Antibody Fv design against an ArsR/SmtB family metalloregulator

Target, a metalloregulator ArsR/SmtB family transcription factor: MKTPPADFLKLLSDPTRLRCLLLMRSEGELCVCELTHALDEIQPKVSRHLATLREAGVVRDRRAGQWIFYRLNESLPAWAVDVLDAVAEGASDQEPYRADRDRLASMPDRPGAVCCA

Starting Fv: VH: QVQLQQSGPRLVRPSQTLSLTCAISGDSISSPEYGWSWIRQSPSRGLEWLGRTYPYDPGNNDYAVSVKSRITVNPDTSRNQFTLQLNSVTPEDTALYYCARSSLRNRGYAFHYWGQGTLVTVSS VL: QSALTQPASVSGSPGQSITISCTGTSSMVRNVNTITWYQQHPDKAPKVLLYYVSERPSGVSSRFSGSKSGNTASLTISGLQAEDQADYHCSSFGLGGRYVFGGGTKLTVL

Structure prediction before any mutation:
Amino acid sequence: MKTPPADFLKLLSDPTRLRCLLLMRSEGELCVCELTHALDEIQPKVSRHLATLREAGVVRDRRAGQWIFYRLNESLPAWAVDVLDAVAEGASDQEPYRADRDRLASMPDRPGAVCCA
Amino acid sequence: QVQLQQSGPRLVRPSQTLSLTCAISGDSISSPEYGWSWIRQSPSRGLEWLGRTYPYDPGNNDYAVSVKSRITVNPDTSRNQFTLQLNSVTPEDTALYYCARSSLRNRGYAFHYWGQGTLVTVSS
Amino acid sequence: QSALTQPASVSGSPGQSITISCTGTSSMVRNVNTITWYQQHPDKAPKVLLYYVSERPSGVSSRFSGSKSGNTASLTISGLQAEDQADYHCSSFGLGGRYVFGGGTKLTVL
Repeated sequence: MKTPPADFLKLLSDPTRLRCLLLMRSEGELCVCELTHALDEIQPKVSRHLATLREAGVVRDRRAGQWIFYRLNESLPAWAVDVLDAVAEGASDQEPYRADRDRLASMPDRPGAVCCA
Repeated sequence: QVQLQQSGPRLVRPSQTLSLTCAISGDSISSPEYGWSWIRQSPSRGLEWLGRTYPYDPGNNDYAVSVKSRITVNPDTSRNQFTLQLNSVTPEDTALYYCARSSLRNRGYAFHYWGQGTLVTVSS
Repeated sequence: QSALTQPASVSGSPGQSITISCTGTSSMVRNVNTITWYQQHPDKAPKVLLYYVSERPSGVSSRFSGSKSGNTASLTISGLQAEDQADYHCSSFGLGGRYVFGGGTKLTVL
């Protein structure tokens, strides 16, 4: 997958997309309802941003019965992963990223909550 | 109780294909909650994860970079088992091979259930 | 090649506490929660001791604890016992669904 650096940075500049990517990075995979819970957002908004990321080749999905899990695409170039990891380091003790992690950690029925489909 | 039972040859000649089978009892391989992996261990390389199949979505299998060009992991849901195929083996593929299951609902993706291990020697 | 570095061996006497380190990049350790520790006795498959950095499965002694600081994950064994003599492996679940093990640590109980 080839993503021009400027296009990749534009994808990361949206707060909803960045928060999703940081959570997927730390957790490996997440479903939509885990992401919506962590971000304290509505599902249509999160789903739209995940579709944008998937169409750009930044994330991919897989099915597990009724659940759809999203992860970072393994085809991401090393420099893009390095950028995301640098942002993760800078965001580690800042809001809203700390609250996102705290909400995810306290989510009942994780991972793969029943509402994920 | 879930058990993973391995079978397959213990001696393979260089350039041939290593094939191993892992049969599952006590649960269904079709369960969407699990990933099914092959892992090998040798004195020189330690533990090495090779690949994972997702039976509901087999087009999205994951493979280690070191073997990606030579490996296939296939589920066989009708027999409740999955297989390893590793092509073009060399003596460096000599190792103790394990199948293992990880929960996709379990944080950390740890391998809580392992097969008994199969020592495969690659030599002429 | 392992992206996770462990000491090749550690030793301790019964009753002591020991710590085994697992060091990697920020992408393998600092920025992920998917860190697992395995214990392996001779001729046996690895057994999960800790997952998600510090979570203990049912049946694992509270003498085993885990932590992470920066790029290093740590396994601590308190009240060392003879049966703790084994190999210990760390692991990380990473990008693209890939799973990486550390090189392993042989623990000797003197």

The site combined a basic stretch of target strand (Arg60, Arg62, Arg71), an acidic helix end and loop (Glu27, Gly28, Glu29), and nonpolar patches at Leu72 and Val81 and around Trp67. The heavy chain mainly faced the strands and the light chain the helices. Numbering is sequential along each chain. All structures and binding outcomes here came from prediction, with no experimental measurement.

1. Light-chain G96N added a side chain in CDR-L3, where the glycine had only grazed target Arg60, Arg71, Leu72 and Glu74. The substitution was predicted to be harmless but no help. Asn96 lay against target Glu74 and hydrogen-bonded to its backbone, perhaps gaining no more than it paid to shed water. The starting Fv remained the parent sequence, the running best from which each candidate was made.

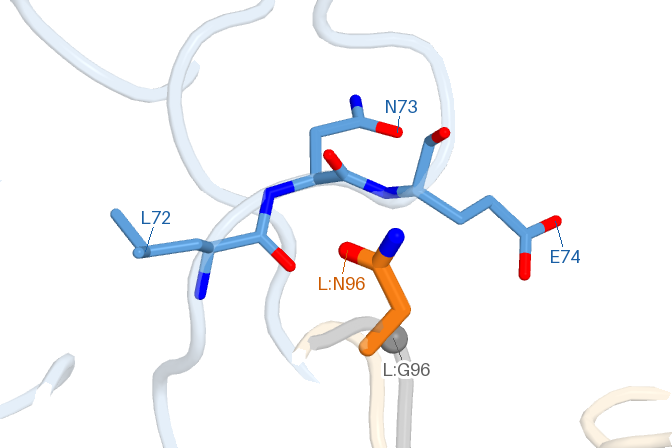
Light-chain G96N beside target Leu72, Asn73 and Glu74, with the old residue in gray, the new in orange and the target in blue. In every panel, a dashed line is a polar contact in that particular model; the text follows the consensus of the predictions, so the two can differ.

2. Light-chain L95N+G97D replaced a leucine resting on target Leu72 and Val81 and a glycine that brushed target Arg71. This candidate was predicted to bind about as tightly as the parent sequence and was not kept. Asn95 retained only the Val81 contact, and Asp97 found no steady partner. New heavy-chain packing on target Glu29, Arg62 and Phe69 may have offset the loss.

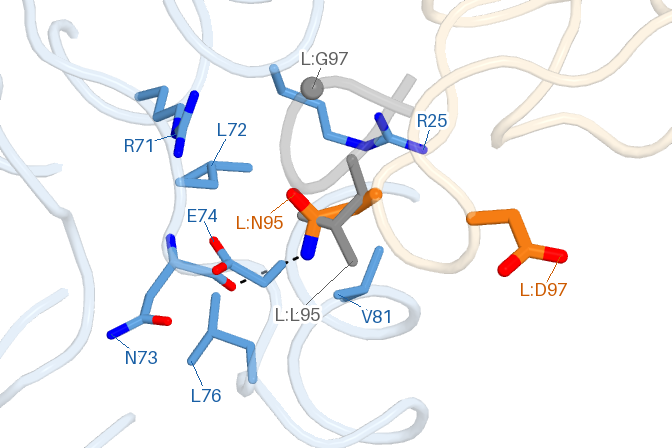
Light-chain L95N+G97D with target Arg71, Leu72, Val81 and their neighbors.

3. Heavy-chain P32N+L104D changed a CDR-H1 proline lying on target Ala64 and Gly65 and a CDR-H3 leucine against target Arg62. The pair was computed to be unfavorable and was dropped. Asn32 kept the proline's contacts, but Asp104 had none that lasted, and light-chain Tyr52 let go of target Glu27. Trading nonpolar packing for an unpaired charge was a plausible cause, though neither change was tested alone.

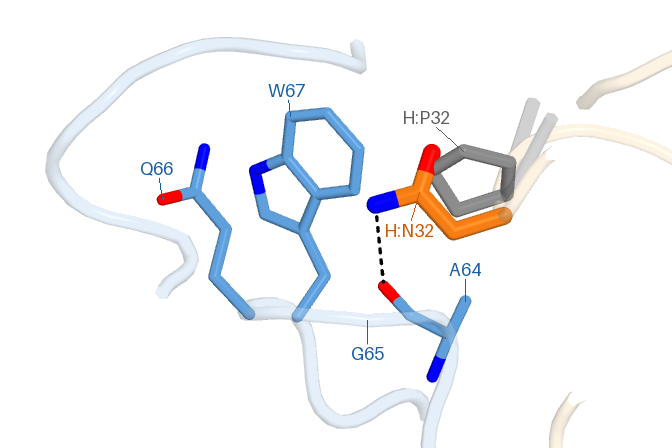
Heavy-chain P32N beside target Ala64, Gly65, Gln66 and Trp67.

4. Heavy-chain Y54R+D57N altered two CDR-H2 residues that lay against target Arg62. Tyr54 also hydrogen-bonded to target Arg71, and Asp57 to the backbone of target Arg63. The candidate was expected to be a far weaker binder and was discarded. It could not be placed reliably on the target, so its contacts were unknown. Adding a positive charge and removing a negative one beside several arginines probably caused repulsion.

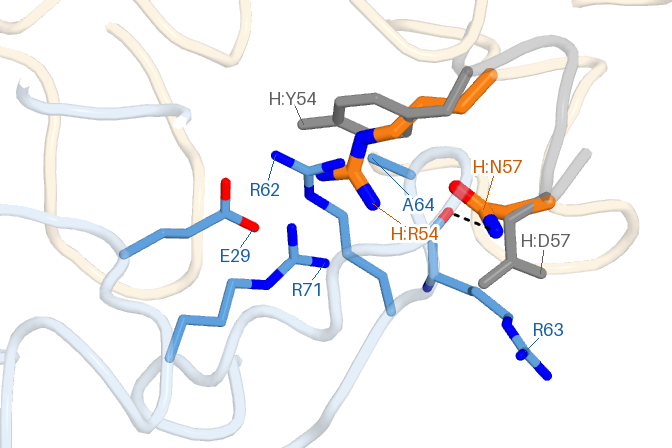
Heavy-chain Y54R+D57N with target Glu29, Arg62, Arg63, Ala64 and Arg71.

5. Heavy-chain Y109W + light-chain F93Y modified two aromatics, Tyr109 just reaching target Glu27 and Glu29, and Phe93 covering target Gly28. Together they were predicted to stabilize the complex, and both entered the parent sequence. Trp109 packed against target Glu29 while Tyr93 stayed on Gly28. Heavy-chain Arg107 also gained contact with target Ala105, and light-chain Thr34 with target Glu27. The larger indole may have filled the space beside the loop better, but its share was not isolated.

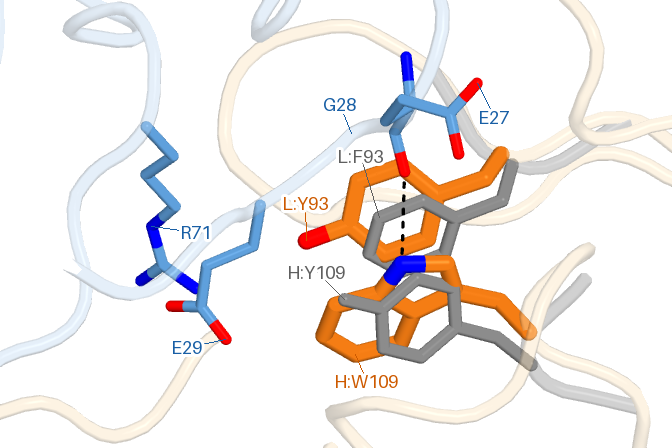
Heavy-chain Y109W + light-chain F93Y around target Glu27, Gly28, Glu29 and Arg71.

6. Heavy-chain Y54D+W109Y put an acid in place of the ring on target Arg62 and reverted the tryptophan on target Glu29. This was predicted to be very harmful, and the parent sequence stood. Asp54 made no lasting contact, and heavy-chain Asp62 lost its salt bridge to target Arg71. Tyr109 still engaged target Gly28 and the Glu29 backbone. Reduced aromatic packing at both positions may have contributed.

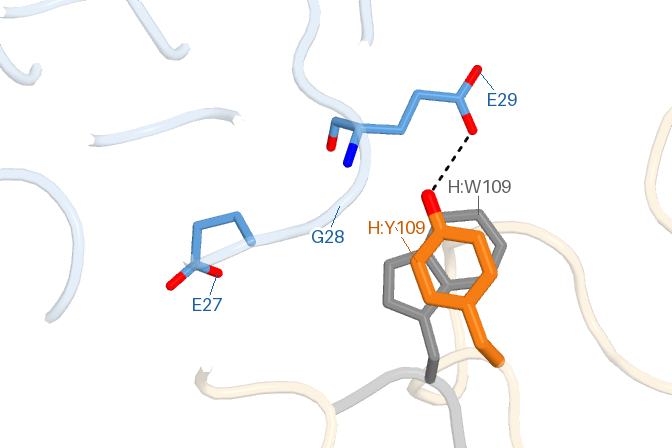
Heavy-chain W109Y beside target Glu27, Gly28 and Glu29.

7. Light-chain R30T+L95I shortened a CDR-L1 residue lying against target Glu89 and reshaped the leucine on target Leu72 and Val81. The candidate was predicted to bind more tightly and became the parent sequence. Thr30 still touched Glu89, Ile95 added target Arg25 to the leucine's contacts, and light-chain Ser26 reached target Asp85. Isoleucine's branching may have fitted this patch better, although the threonine could also have helped.

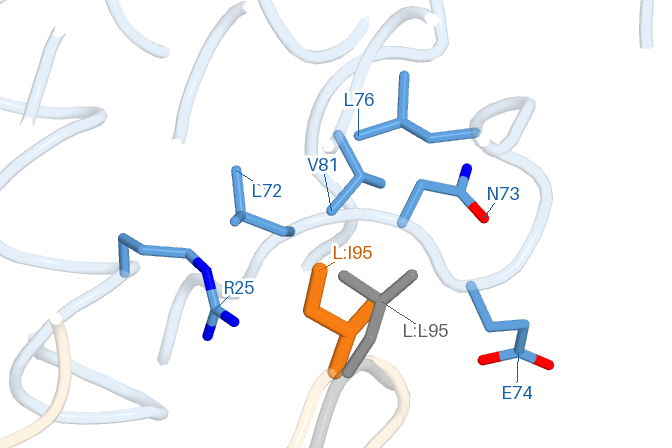
Light-chain L95I among target Arg25, Leu72, Leu76 and Val81.

8. Heavy-chain R107Q neutralized a CDR-H3 arginine in only glancing contact with target Glu27 and Ala105. It was predicted to destabilize the complex and was not retained. Gln107 had no steady partner, and light-chain Tyr52 lost its hold on target Glu27, despite new CDR-H3 contacts elsewhere. The arginine may have helped organize this acidic region through its reach and charge.

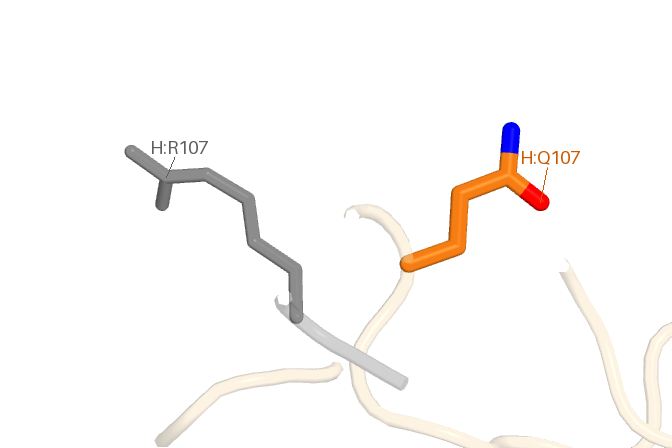
Heavy-chain R107Q, with the old binder laid onto the new pose and no target residue near enough to draw.

9. Heavy-chain Y54H + light-chain N31Q+N33D changed three hydrogen-bonding residues. Tyr54 had engaged target Arg62 and Arg71, Asn31 target Asp85 and Ala88, and Asn33 target Ser26 and Glu27. The combination was computed to be highly unfavorable and was set aside. No trustworthy binding pose emerged. Repulsion between Asp33 and target Glu27, an overlong Gln31 and the smaller ring of His54 were all possible causes.

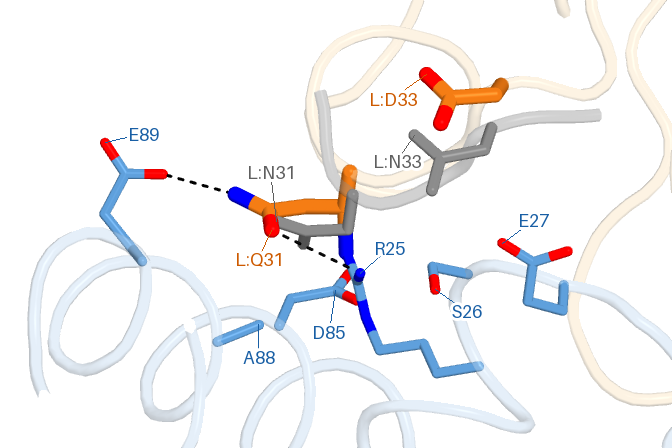
Light-chain N31Q+N33D with target Ser26, Glu27, Asp85, Ala88 and their neighbors.

10. Heavy-chain Y54D, this time alone, removed the tyrosine that lay on target Arg62 and hydrogen-bonded to target Arg71. The candidate was predicted to bind more weakly, leaving the parent sequence unchanged. Asp54 formed a salt bridge with Arg62 in place of both earlier contacts. A matching charge was apparently worth less than a ring and hydroxyl that served two arginines at once.

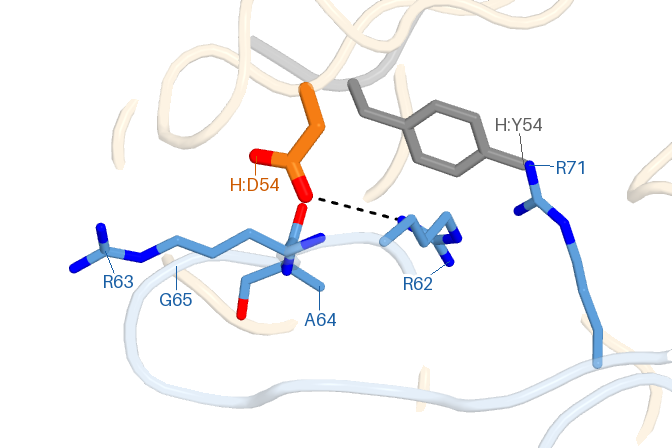
Heavy-chain Y54D beside target Arg62 through Gly65 and Arg71.

11. Heavy-chain L104V trimmed a leucine that by then only skimmed target Glu29, Arg62 and Phe69. The substitution was predicted to be helpful and was carried forward. Val104 nestled against target Trp67, Phe69 and Pro111. Heavy-chain Trp109 also reached Phe69, and light-chain Tyr93 hydrogen-bonded to target Glu29. The compact side chain probably let CDR-H3 settle onto the nonpolar patch.

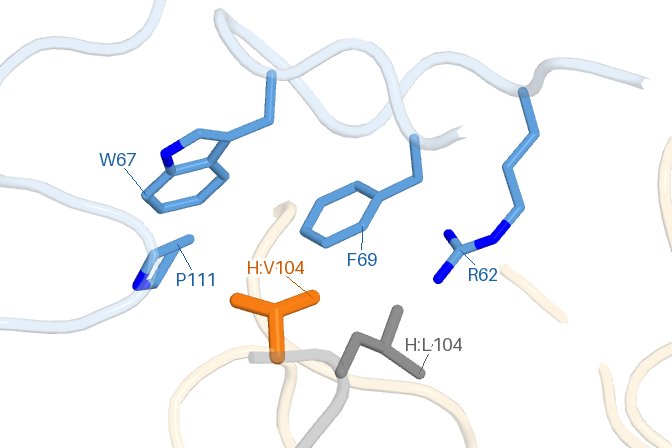
Heavy-chain L104V with target Arg62, Trp67, Phe69 and Pro111.

12. Heavy-chain R107K + light-chain Y52L replaced an arginine that bonded to the target Ala105 backbone and lay against target Arg110, and a CDR-L2 tyrosine that both covered and hydrogen-bonded to target Glu27. The result was expected to be a weaker binder and was dropped. Neither new residue held a contact, and CDR-H3 lost packing on target Trp67 and Phe69. Lysine kept the charge without arginine's broad hydrogen-bonding group, while leucine lacked a hydroxyl, and either could have mattered.

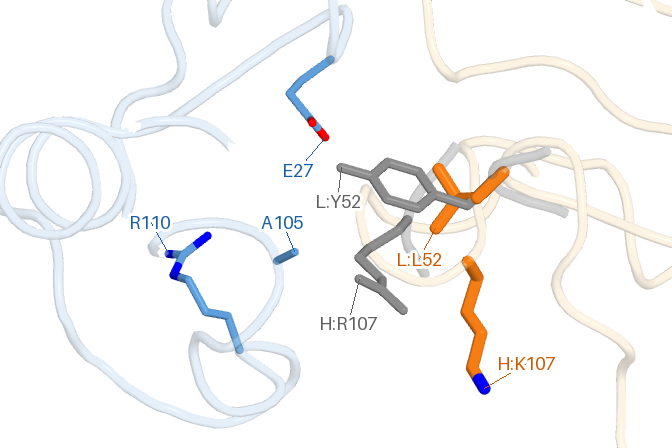
Heavy-chain R107K + light-chain Y52L with target Glu27, Ala105 and Arg110.

13. Heavy-chain P32F + light-chain I95R enlarged the proline on target Ala64 and Gly65 and the isoleucine on target Arg25, Leu72 and Val81. The pair was predicted to destabilize the complex greatly and was not adopted. Phe32 kept the same partners. Arg95 still touched Val81 and bonded to the target Leu76 backbone, but lost Arg25 and Leu72. A positive charge in a nonpolar patch beside an arginine was a likely liability, though the bulk of Phe32 could not be excluded.

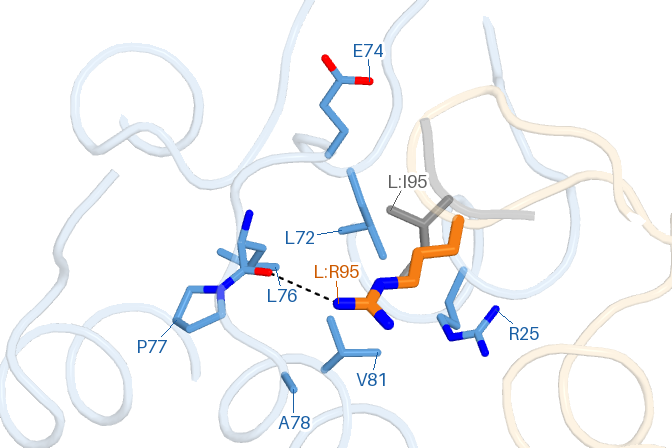
Light-chain I95R among target Arg25, Leu72, Leu76 and Val81.

14. Heavy-chain W109R + light-chain N33K+Y52H changed three residues that hydrogen-bonded to target Glu27, with Trp109 also resting on target Glu29 and Phe69. The candidate was predicted to bind far more weakly and was discarded. Arg109 bonded to the backbone of Glu27 and Glu29, and Lys33 formed a salt bridge with Glu27, which His52 scarcely reached. Heavy-chain Val104 lost target Trp67 and Pro111. The new polar contacts seemingly could not repay the lost packing.

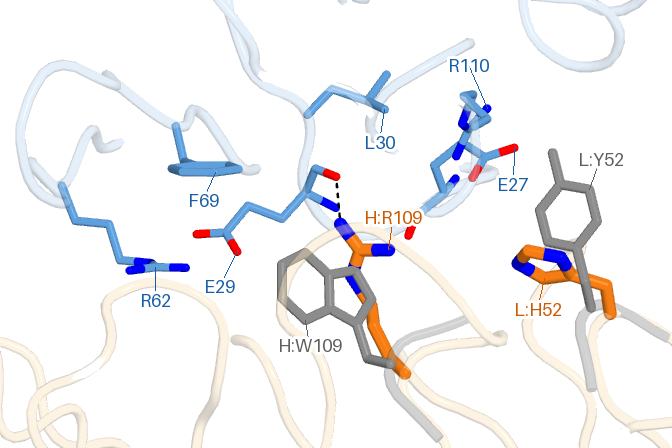
Heavy-chain W109R + light-chain Y52H with target Glu27, Glu29, Phe69 and their neighbors.

15. Heavy-chain G35K+Y56N + light-chain G94A replaced two glycines with no steady target contact and a tyrosine lying on target Arg63 and Ala64. The set was computed to be favorable, and all three were kept. Lys35 formed a salt bridge with target Glu29, despite sitting near target Arg62. Asn56 touched the target only lightly, Ala94 had no steady contact, and heavy-chain Tyr54 regained its bond to target Arg71. The salt bridge may have outweighed several lost contacts, but no candidate tested it alone.

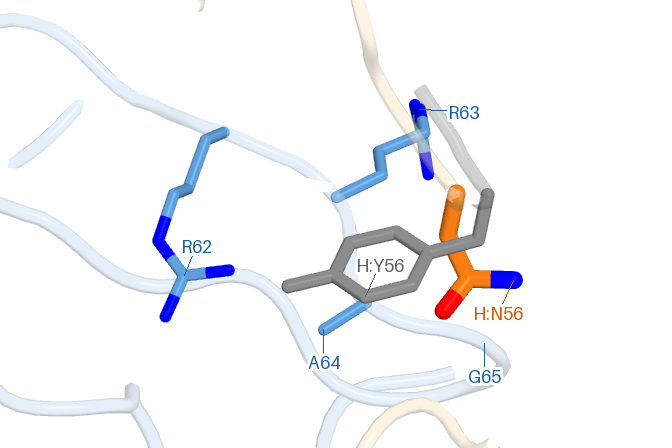
Heavy-chain Y56N beside target Arg62, Arg63, Ala64 and Gly65.

Candidate 15 was the best overall and was predicted to bind far more tightly than the starting Fv, with a confidently modelled interface. It carried heavy-chain G35K+Y56N+L104V+Y109W and light-chain R30T+F93Y+G94A+L95I.

Final Fv: VH: QVQLQQSGPRLVRPSQTLSLTCAISGDSISSPEYKWSWIRQSPSRGLEWLGRTYPNDPGNNDYAVSVKSRITVNPDTSRNQFTLQLNSVTPEDTALYYCARSSVRNRGWAFHYWGQGTLVTVSS VL: QSALTQPASVSGSPGQSITISCTGTSSMVTNVNTITWYQQHPDKAPKVLLYYVSERPSGVSSRFSGSKSGNTASLTISGLQAEDQADYHCSSYAIGGRYVFGGGTKLTVL

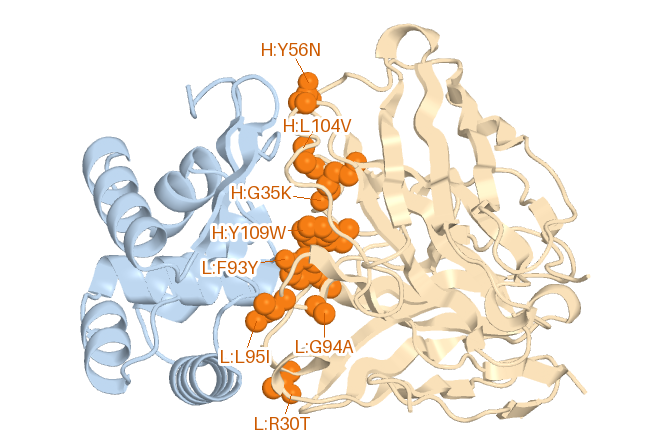
The final complex, with the target pale blue, the binder pale orange and side chains that differ from the start as orange spheres.

The predictions favored compact, branched hydrophobic residues on the nonpolar patches: heavy-chain Val104 on target Trp67, Phe69 and Pro111, and light-chain Ile95 on target Leu72 and Val81. Against target Arg62 and Arg71, they favored keeping the ring and hydroxyl of heavy-chain Tyr54. Target Glu27 to Glu29 was best served by aromatics able to hydrogen-bond (heavy-chain Trp109, light-chain Tyr52 and Tyr93), with heavy-chain Lys35 supplying a countercharge. Heavy-chain Arg107 and the short amides of light-chain Asn31 and Asn33 added hydrogen bonds. Of the gains, only that from Val104 was isolated.

The predictions disfavored candidates that put a charge in place of packing at heavy-chain positions 54, 104 or 109 or light-chain position 95, even when it complemented the target, as well as those that replaced heavy-chain Arg107 or light-chain Tyr52.